# Reshaping a minibinder against calmodulin

The binder covered the hydrophobic cleft in the C-terminal lobe of calmodulin, the eukaryotic calcium sensor. Methionines, phenylalanines and aliphatic side chains lined this surface, and acidic residues ringed it. The 69-residue minibinder laid its third helix in the cleft and its first helix along one edge.

Target sequence: MADKLTKEQIAEFKEAFSLFDKDGDGTITSKELGTVMRSLGQNPTESQLQDMINEVDADASNSIDFAEFMTLMARNMHDTDSEDEIREAFKVFDKNNDGHISAAELKHVMTNLGEKLSDAEISEMIREADKDGDGMIDYNEFVTMMMAK

Starting binder: PLSEKMKRAIERFASLIIEGASKDEIREAYERVMEEIENADLDEFTEEERRQLKAVRYIYRFFYWKAMQ

Backbone model:
């Protein structure tokens, strides 16, 4: 797997980094690492953040320079999901290929994985996500949301 | 099959979505779900279960983003 950063990614990282480098000293705090990553569309867990901090902050300075930040991003940044991957994920649920995911279809997958959410719980989650809809997850809405930054 | 930790994380997230919990609580629960999925031992899953787990990641991201709007 290539860990190469594009020129566009580097510029984007520099801009985000600079917003949190308030002293202009070329560093951000380890506390700010998660916030910078989230501004760039990543969603690291607290455990992942701690691992990244431990990787670059061996002397516990609580300071991360831009070179260290780029190294962390290159190793830990997830690629933006392709439309094909998102379409395939939708098809896992939409067994009848009607362009919608029903509560029953979602439950089927969760049950196969061993999770026993109730019919009511699943239906209510879908309703919270699709307040104006018919109680199903629409393909176009799903893809549009997943493709957003 | 899903670990007990992952099932508890999934159930916690679902509960918070349903009750309309604070965005901070929902984000924390979402992060726990994603961490458990990331840490899953894929050797314990069939190929079909791996596809299902990946799809669950996307569907929970969808629920999360709708809740944050």
């Amino acid at each position: 797997m290539a860990d190469k950063l594009t020129k566009e990614q580097i510029a984007e990282f520099k801009e985000a980094f600079s917003l949190f480098d308030k002293d202009g000293d070329g560093t951000i705090t380890s506390k700010e690492l998660g916030t910078v990553m989230r501004s760039l569309g990543q969603n690291p867990t607290e455990s992942q953040l701690q691992d990244m901090i431990n990787e670059v902050d061996a002397d516990a300075s609580n300071s991360i320079d831009f070179a260290e930040f780029m190294t962390l991003m290159a190793r830990n940044m997830h690629d933006t999901d392709s439309e094909d991957e998102i379409r395939e994920a939708f098809k896992v649920f939409d067994k009848n290929n009607d362009g919608h995911i029903s509560a029953a279809e979602l439950k089927h997958v969760m049950t196969n994985l061993g999770e026993k959410l109730s019919d009511a719980e699943i239906s209510e989650m879908i309703r919270e996500a699709d307040k104006d809809g018919d109680g199903m997850i629409d393909y176009n809405e799903f893809v549009t949301m997943m493709m957003a930054k | 099959p899903l670990s007990e930790k992952m099932k508890r994380a999934i159930e916690r997230f679902a509960s918070l979505i349903i009750e309309g919990a604070s965005k901070d609580e929902i984000r924390e629960a979402y992060e726990r779900v994603m961490e458990e999925i990331e840490n899953a031992d894929l050797d314990e899953f069939t190929e079909e279960e791996r596809r299902q787990l990946k799809a669950v990641r996307y569907i929970y991201r969808f629920f999360y983003w709708k809740a944050m709007q």

All structures and outcomes described here were predicted by computation and have not been verified by experiment.

Each step made one or more replacements in the working design, the best binder up to that point, and only improvements were carried forward. Residues numbered above 69 belong to calmodulin, and lower numbers belong to the binder unless stated otherwise.

## The first helix and the edge of the cleft

Step 1, A14V, was predicted to be harmless but brought no gain. Valine rested against calmodulin's Leu117 and Met125 just as alanine had, while the binder's Ile10 lost touch with Met110, and Phe13 and Ile17 with Met125. The extra bulk seemed to fit, perhaps by nudging the helix outward.

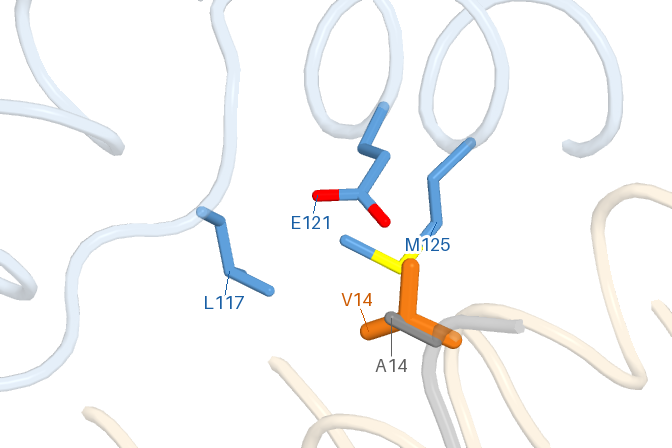
A14V beside target Leu117, Glu121 and Met125, with the old side chain in gray, the new one in orange and target residues in blue. Here and below, any dashes link polar atoms that lie close in one sampled model; the text follows the consensus of the predictions, so the two can differ.

In step 2, R32K/E35K/E48S/V56T underperformed in silico. The first three positions had only grazed the target and now made no lasting contact. Val56 had leaned on Met110, whereas Thr56 met Phe93. Placing a hydroxyl in this oily cleft may have been costly, although that replacement was not tested alone.

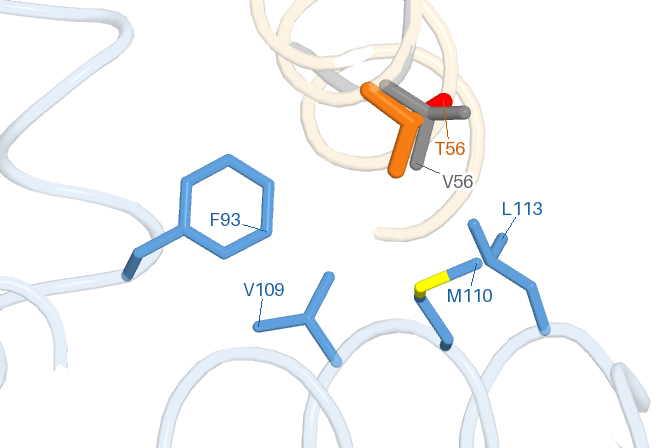
V56T near target Phe93, Val109, Met110 and Leu113, with the old binder laid onto the new pose.

I10V/F13M/R32H/Q52N, step 3, was predicted to be very harmful. Gln52 had reached Val92, Val109 and Leu113 and hydrogen-bonded to Asn112, but the shorter asparagine kept only Val109 and Leu113. Met13 lacked the phenylalanine's contact with Met125, Val10 exchanged Met110 for Leu117, and His32 had no stable partner. Several losses along the edge probably added up.

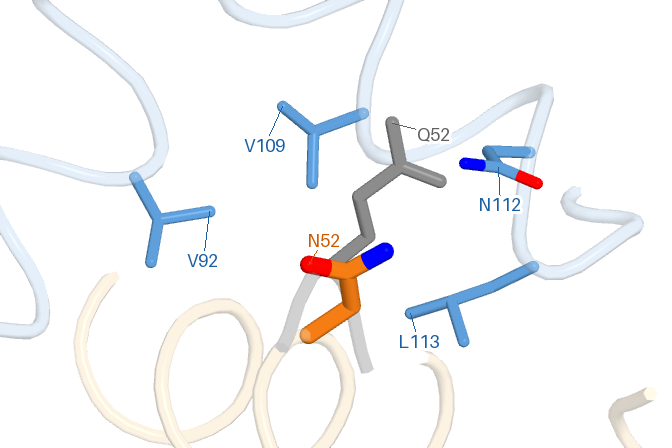
Q52N with target Val92, Val109, Asn112 and Leu113.

## The floor of the pocket

Step 4 introduced K7Q/E11R/I59F and underperformed by a wide margin in silico. Ile59 had sat deep among Phe93, Leu106, Ile137 and Phe142, and phenylalanine added Ile101. Gln7 bonded to the backbone of Gly114, while Arg11 removed a repulsion with Glu115, bonded to the Lys116 backbone and paired with Glu121. These apparent gains did not explain the result. Possibly the rigid ring shifted the helix, since Gln52 lost its packing against Val92 and Asn112.

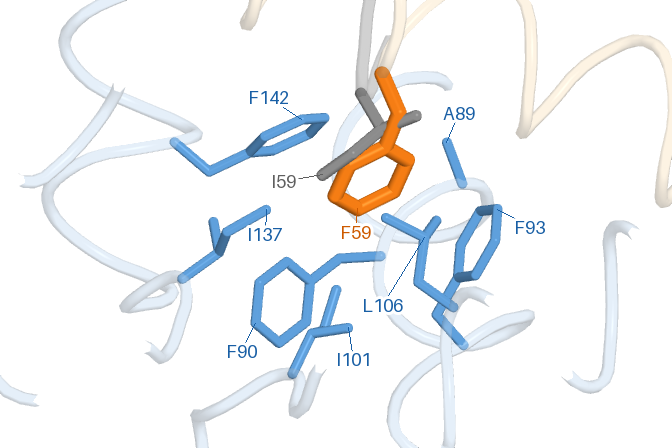
I59F among target residues including Phe93, Ile101, Leu106, Ile137 and Phe142.

I59M alone, in step 5, was predicted to be harmless, and isoleucine stayed. Methionine filled the same pocket, touching Ile101 in place of Leu106. A flexible hydrophobic chain of similar volume appeared to serve equally well.

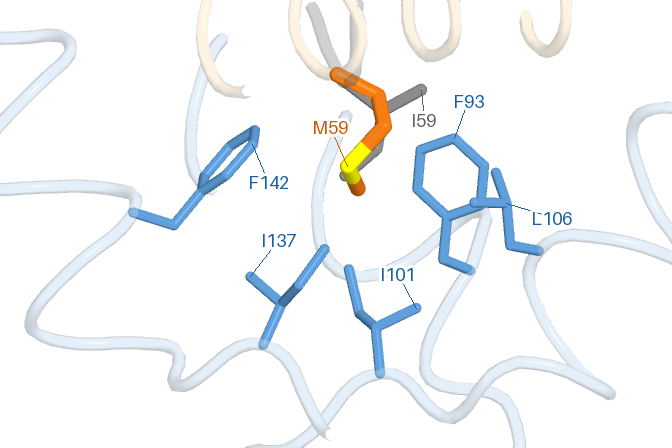
I59M surrounded by target Phe93, Ile101, Leu106, Ile137 and Phe142.

## The acidic rim and the periphery

Step 6, R61Q, performed on a par with the working design in silico and was not kept. Glutamine gave up the arginine's salt bridge to Asp81 but still lay against Met146. Charge pairs at a rim compete with water, which may be why this one seemed dispensable.

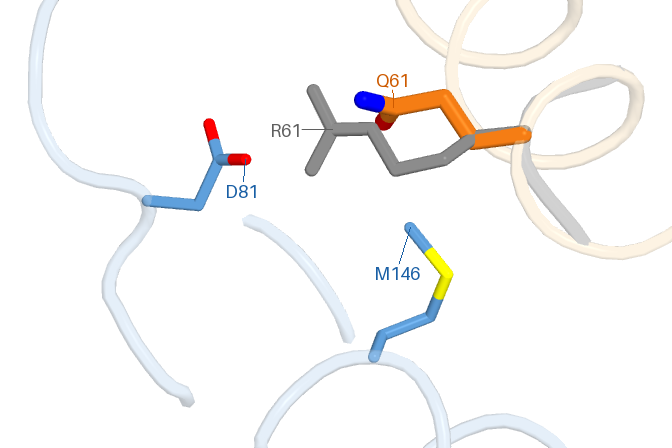
R61Q next to target Asp81 and Met146.

For step 7, E35Q, the prediction was also neutral. Glu35, on the second helix, had merely brushed calmodulin's Thr45 and Ser47, and glutamine held on to neither. The salt bridge from the binder's Arg57 to Asp81 vanished too, at no evident cost.

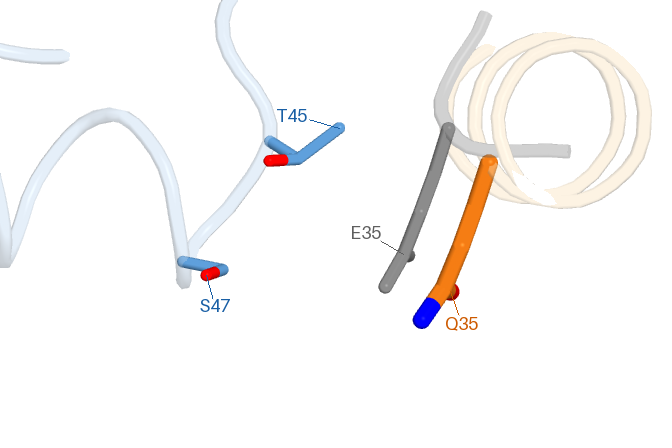
E35Q near target Thr45 and Ser47.

K66M, step 8, was predicted to be severely harmful, leaving the binder without a reliable placement on the target. Lys66 had stretched along Ala129 and Met145, with its amino group forming a salt bridge to Glu141 and a hydrogen bond to the Ala129 backbone. Methionine can mimic lysine's hydrocarbon stem but not its charged tip, so the tip was probably an anchor.

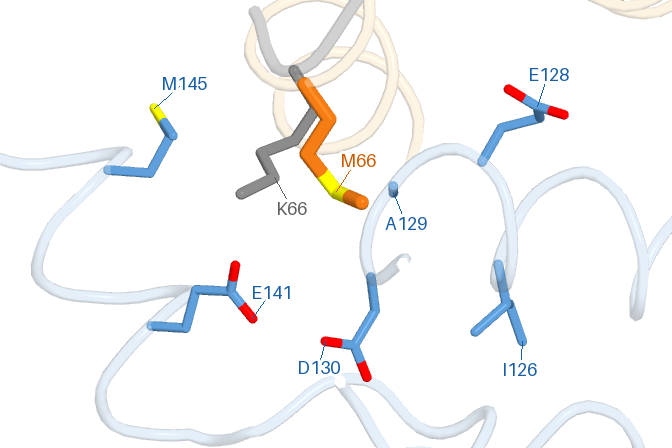
K66M laid onto the earlier design's pose, near target Ala129, Glu141 and Met145.

## The binder's N-terminus and the cleft walls

Step 9 combined L2M/K7I/R61Q/W65L, which outperformed the starting binder in silico and became the working design. Met2 preserved a backbone hydrogen bond to Leu113 and extended to Glu115, while Ile7 settled against Gly114 instead of Glu115. At the far end, Gln61 again gave up Asp81, and Leu65 kept the tryptophan's contact with Met145 while adding Lys149. The binder's Phe45 and Val56 also closed in on Leu113. Because R61Q alone had been neutral, the benefit plausibly came from snugger packing by the other replacements.

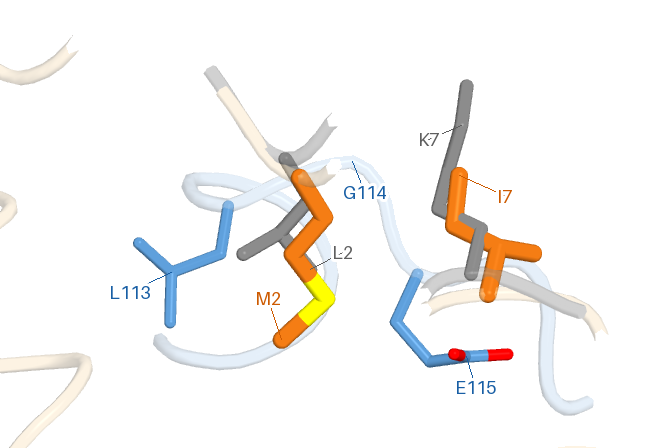
L2M and K7I against target Leu113, Gly114 and Glu115.

I10M/A14F/Q52E was predicted to be harmful in step 10. Met10 left Glu115 and only skimmed Met110, and Phe14 kept Met125 but lost Leu117. Glu52 retained the hydrogen bond to Asn112 without reaching Val92. The binder's Phe13 and Ile18 also lost contacts, suggesting that the first helix sat less well.

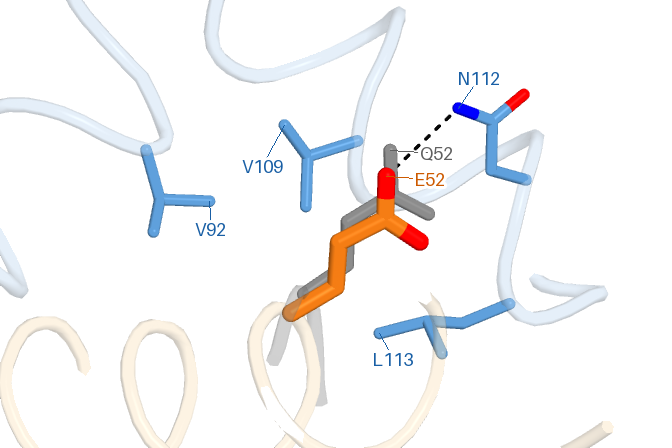
Q52E with target Val92, Val109, Asn112 and Leu113.

## The pocket beside calmodulin's Met125

In step 11, P1A/R57A/F63Q/L65F strongly underperformed in silico. Phe63 had been buried among Leu106, Met125, Ile126, Ala129 and Ile137, of which glutamine reached only Met125. The other replacements left their own contacts much as before. The likeliest cause was therefore a hydrophobic pocket left poorly filled by a polar amide.

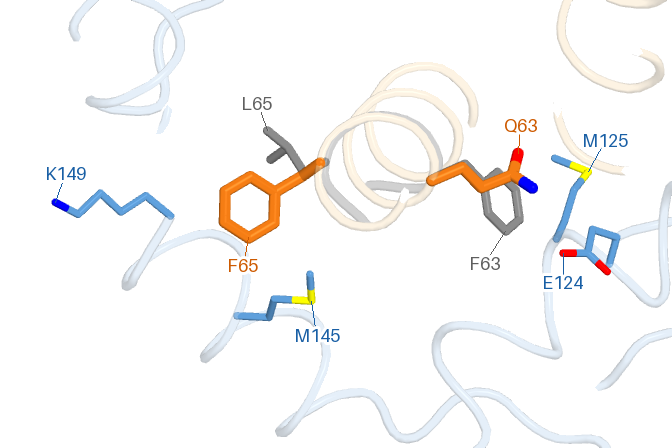
F63Q and L65F near target Glu124, Met125, Met145 and Lys149, with the old binder laid onto the new pose.

Step 12, M2Q/I7V/A14G/F63N, was predicted to be highly damaging. No dependable bound arrangement emerged, so the new contacts could not be read. Another small polar residue in place of Phe63 fitted the previous explanation. Helix-loosening Gly14, or changes where Met2 and Ile7 had met Leu113 and Gly114, could also have contributed.

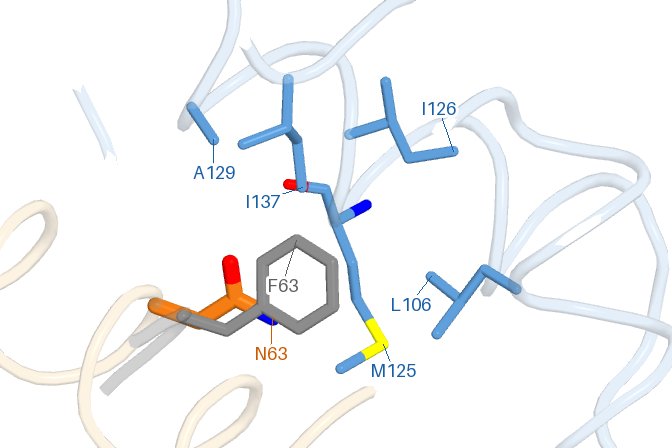
F63N with target Leu106, Met125, Ile126, Ala129 and Ile137.

## The two ends of the cleft

M6G/E11D/E49Q, step 13, was predicted to be helpful and was carried forward. Gln49 stayed against Leu113 and gained a hydrogen bond to the backbone of Asn112. Unlike a carboxylate, its amide can donate such bonds. The shorter Asp11 grazed Leu117 and, in this model, avoided the like charge of Glu115. Position 6 had no persistent contact before or after. A better match to the acidic target was plausible, though no replacement was isolated.

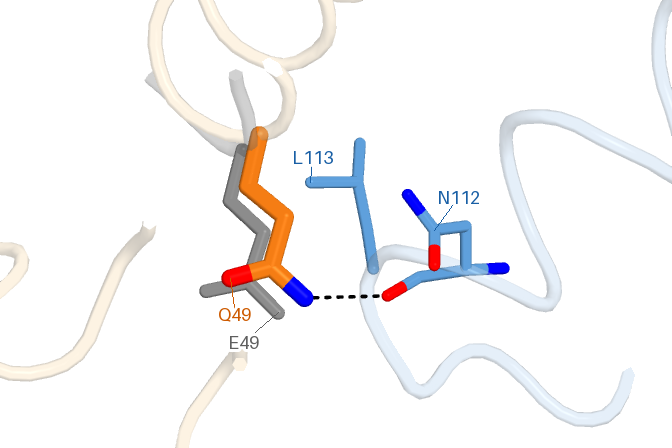
E49Q beside target Asn112 and Leu113.

Step 14 brought M2H/D11S/A14K/Y58F, which fell far below the new working design in silico. His2 lost the backbone hydrogen bond to Leu113, and Phe58, lacking tyrosine's hydroxyl, lost the bond to Asp81. Lys14 paired with Glu121 but left Leu117, and Ser11 had no regular partner. The new salt bridge apparently could not offset weakened holds at both ends of the cleft.

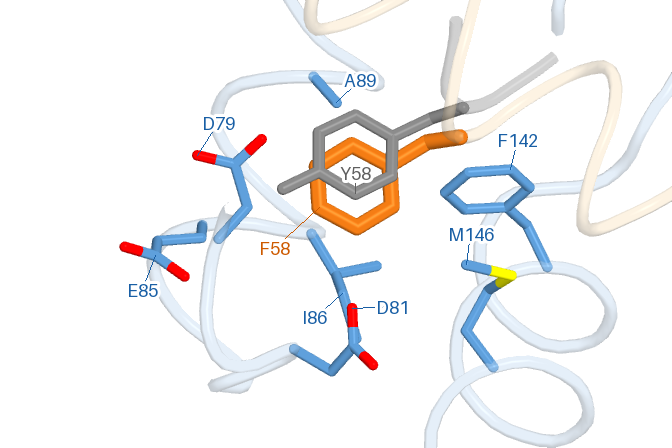
Y58F among target residues including Asp81, Ala89, Phe142 and Met146.

## The hydrophobic face of the third helix

Step 15 repeated I59M on this working design, where it was predicted to be harmless and was not adopted. Methionine kept Phe93, Leu106 and Phe142 and added Ile137. As before, the pocket seemed to accept either side chain.

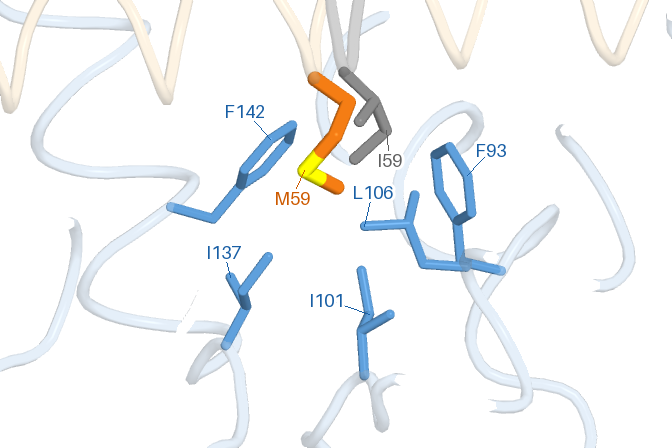
I59M with target Phe93, Ile101, Leu106, Ile137 and Phe142.

In step 16, A14V/I59M/M68Q underperformed drastically in silico, and the complex could not be modelled with confidence. The earlier contacts offered little explanation: A14V and I59M had each been tolerated alone, and Met68 had no regular target partner. Either Met68 mattered to the binder's own fold, or the replacements may have been incompatible in this background.

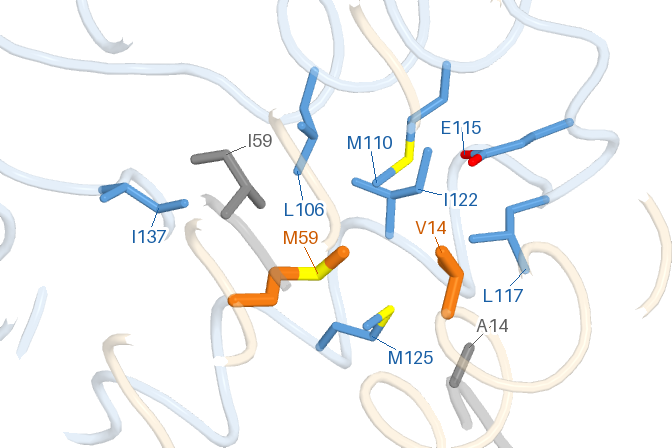
I59M and A14V laid onto the earlier design's pose, near target Leu106, Leu117, Met125 and Ile137.

The single replacement Y60M, step 17, outperformed the working design in silico and took its place. Methionine touched Met110 just as tyrosine had. The differences lay nearby: the binder's Ile10 regained Met110, and Ile59 and Phe63 regained Ile137, although Tyr58 lost Phe142. A slimmer, more flexible side chain probably let its neighbours seat more deeply.

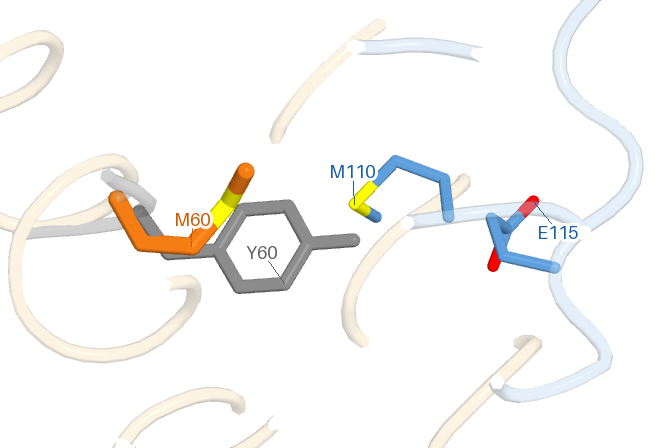
Y60M next to target Met110 and Glu115.

I7A/I17E/I59Y was predicted to be very harmful in step 18. Ala7 scarcely reached Gly114, and Glu17 swapped a hydrophobic contact with Met125 for a repulsive approach to Glu128. Tyr59 found a hydrogen bond to the Met125 backbone but lost Phe142. Both charge repulsion and crowding of the pocket could have played a part.

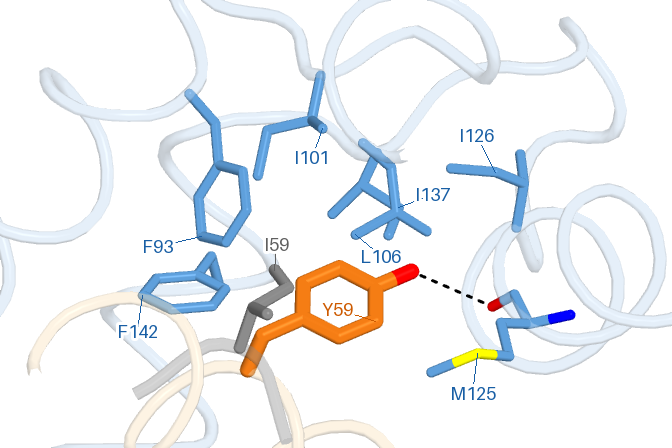
I59Y among target residues including Phe93, Leu106, Met125, Ile137 and Phe142.

With A14V/F62L/F63W, step 19 underperformed heavily in silico. Leu62 gained Ala129 and Met146 but gave up Glu141 and Phe142. Trp63 bonded to the Met125 backbone while losing Ile126, Ala129 and Ile137, and Val14 added Glu121. The binder's Lys54 also lost its salt bridge to Glu85. The original phenylalanines probably matched the shape of the cleft better than a smaller and a larger hydrophobe did.

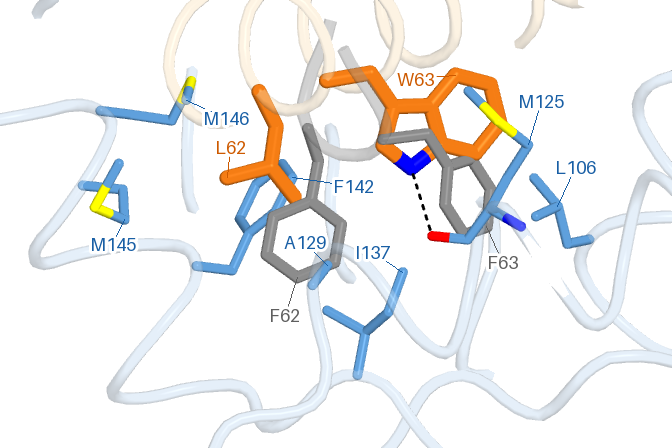
F62L and F63W near target Leu106, Met125, Ala129, Ile137, Phe142, Met145 and Met146.

## The whole interface

The best design was the one from step 17, carrying L2M/M6G/K7I/E11D/E49Q/Y60M/R61Q/W65L. It far outperformed the starting binder in silico, and its interface was predicted with confidence.

Final binder: PMSEKGIRAIDRFASLIIEGASKDEIREAYERVMEEIENADLDEFTEEQRRQLKAVRYIMQFFYLKAMQ

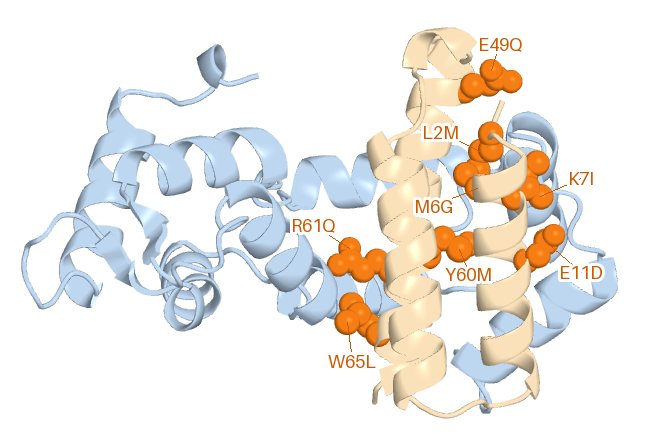
The final complex, with calmodulin in pale blue, the binder in pale orange and side chains that differ from the start as orange spheres.

The predictions favored a third helix with a closely fitted hydrophobic face: valine at binder position 56, isoleucine or methionine at 59, and phenylalanines at 62 and 63. The clearest single-replacement evidence supported methionine over tyrosine at 60, and lysine at 66 to pair with calmodulin's Glu141. Salt bridges to Asp81 appeared optional.

Around that core, the favored designs had Met2, Ile7 and Gln49 against the target's stretch from Asn112 to Gly114, a small residue at 14, a hydrophobe at 17, Tyr58 bonded to Asp81, and Leu65 on Met145. These preferences came mostly from combined replacements and were less certain.

The predictions disfavored variants that put polar side chains at 56 or 63, aromatic rings at 59, tryptophan at 63, or an acid next to Glu128. New hydrogen bonds and salt bridges did not rescue variants whose packing was disturbed, and replacements tolerated singly were not assured of being tolerated in combination.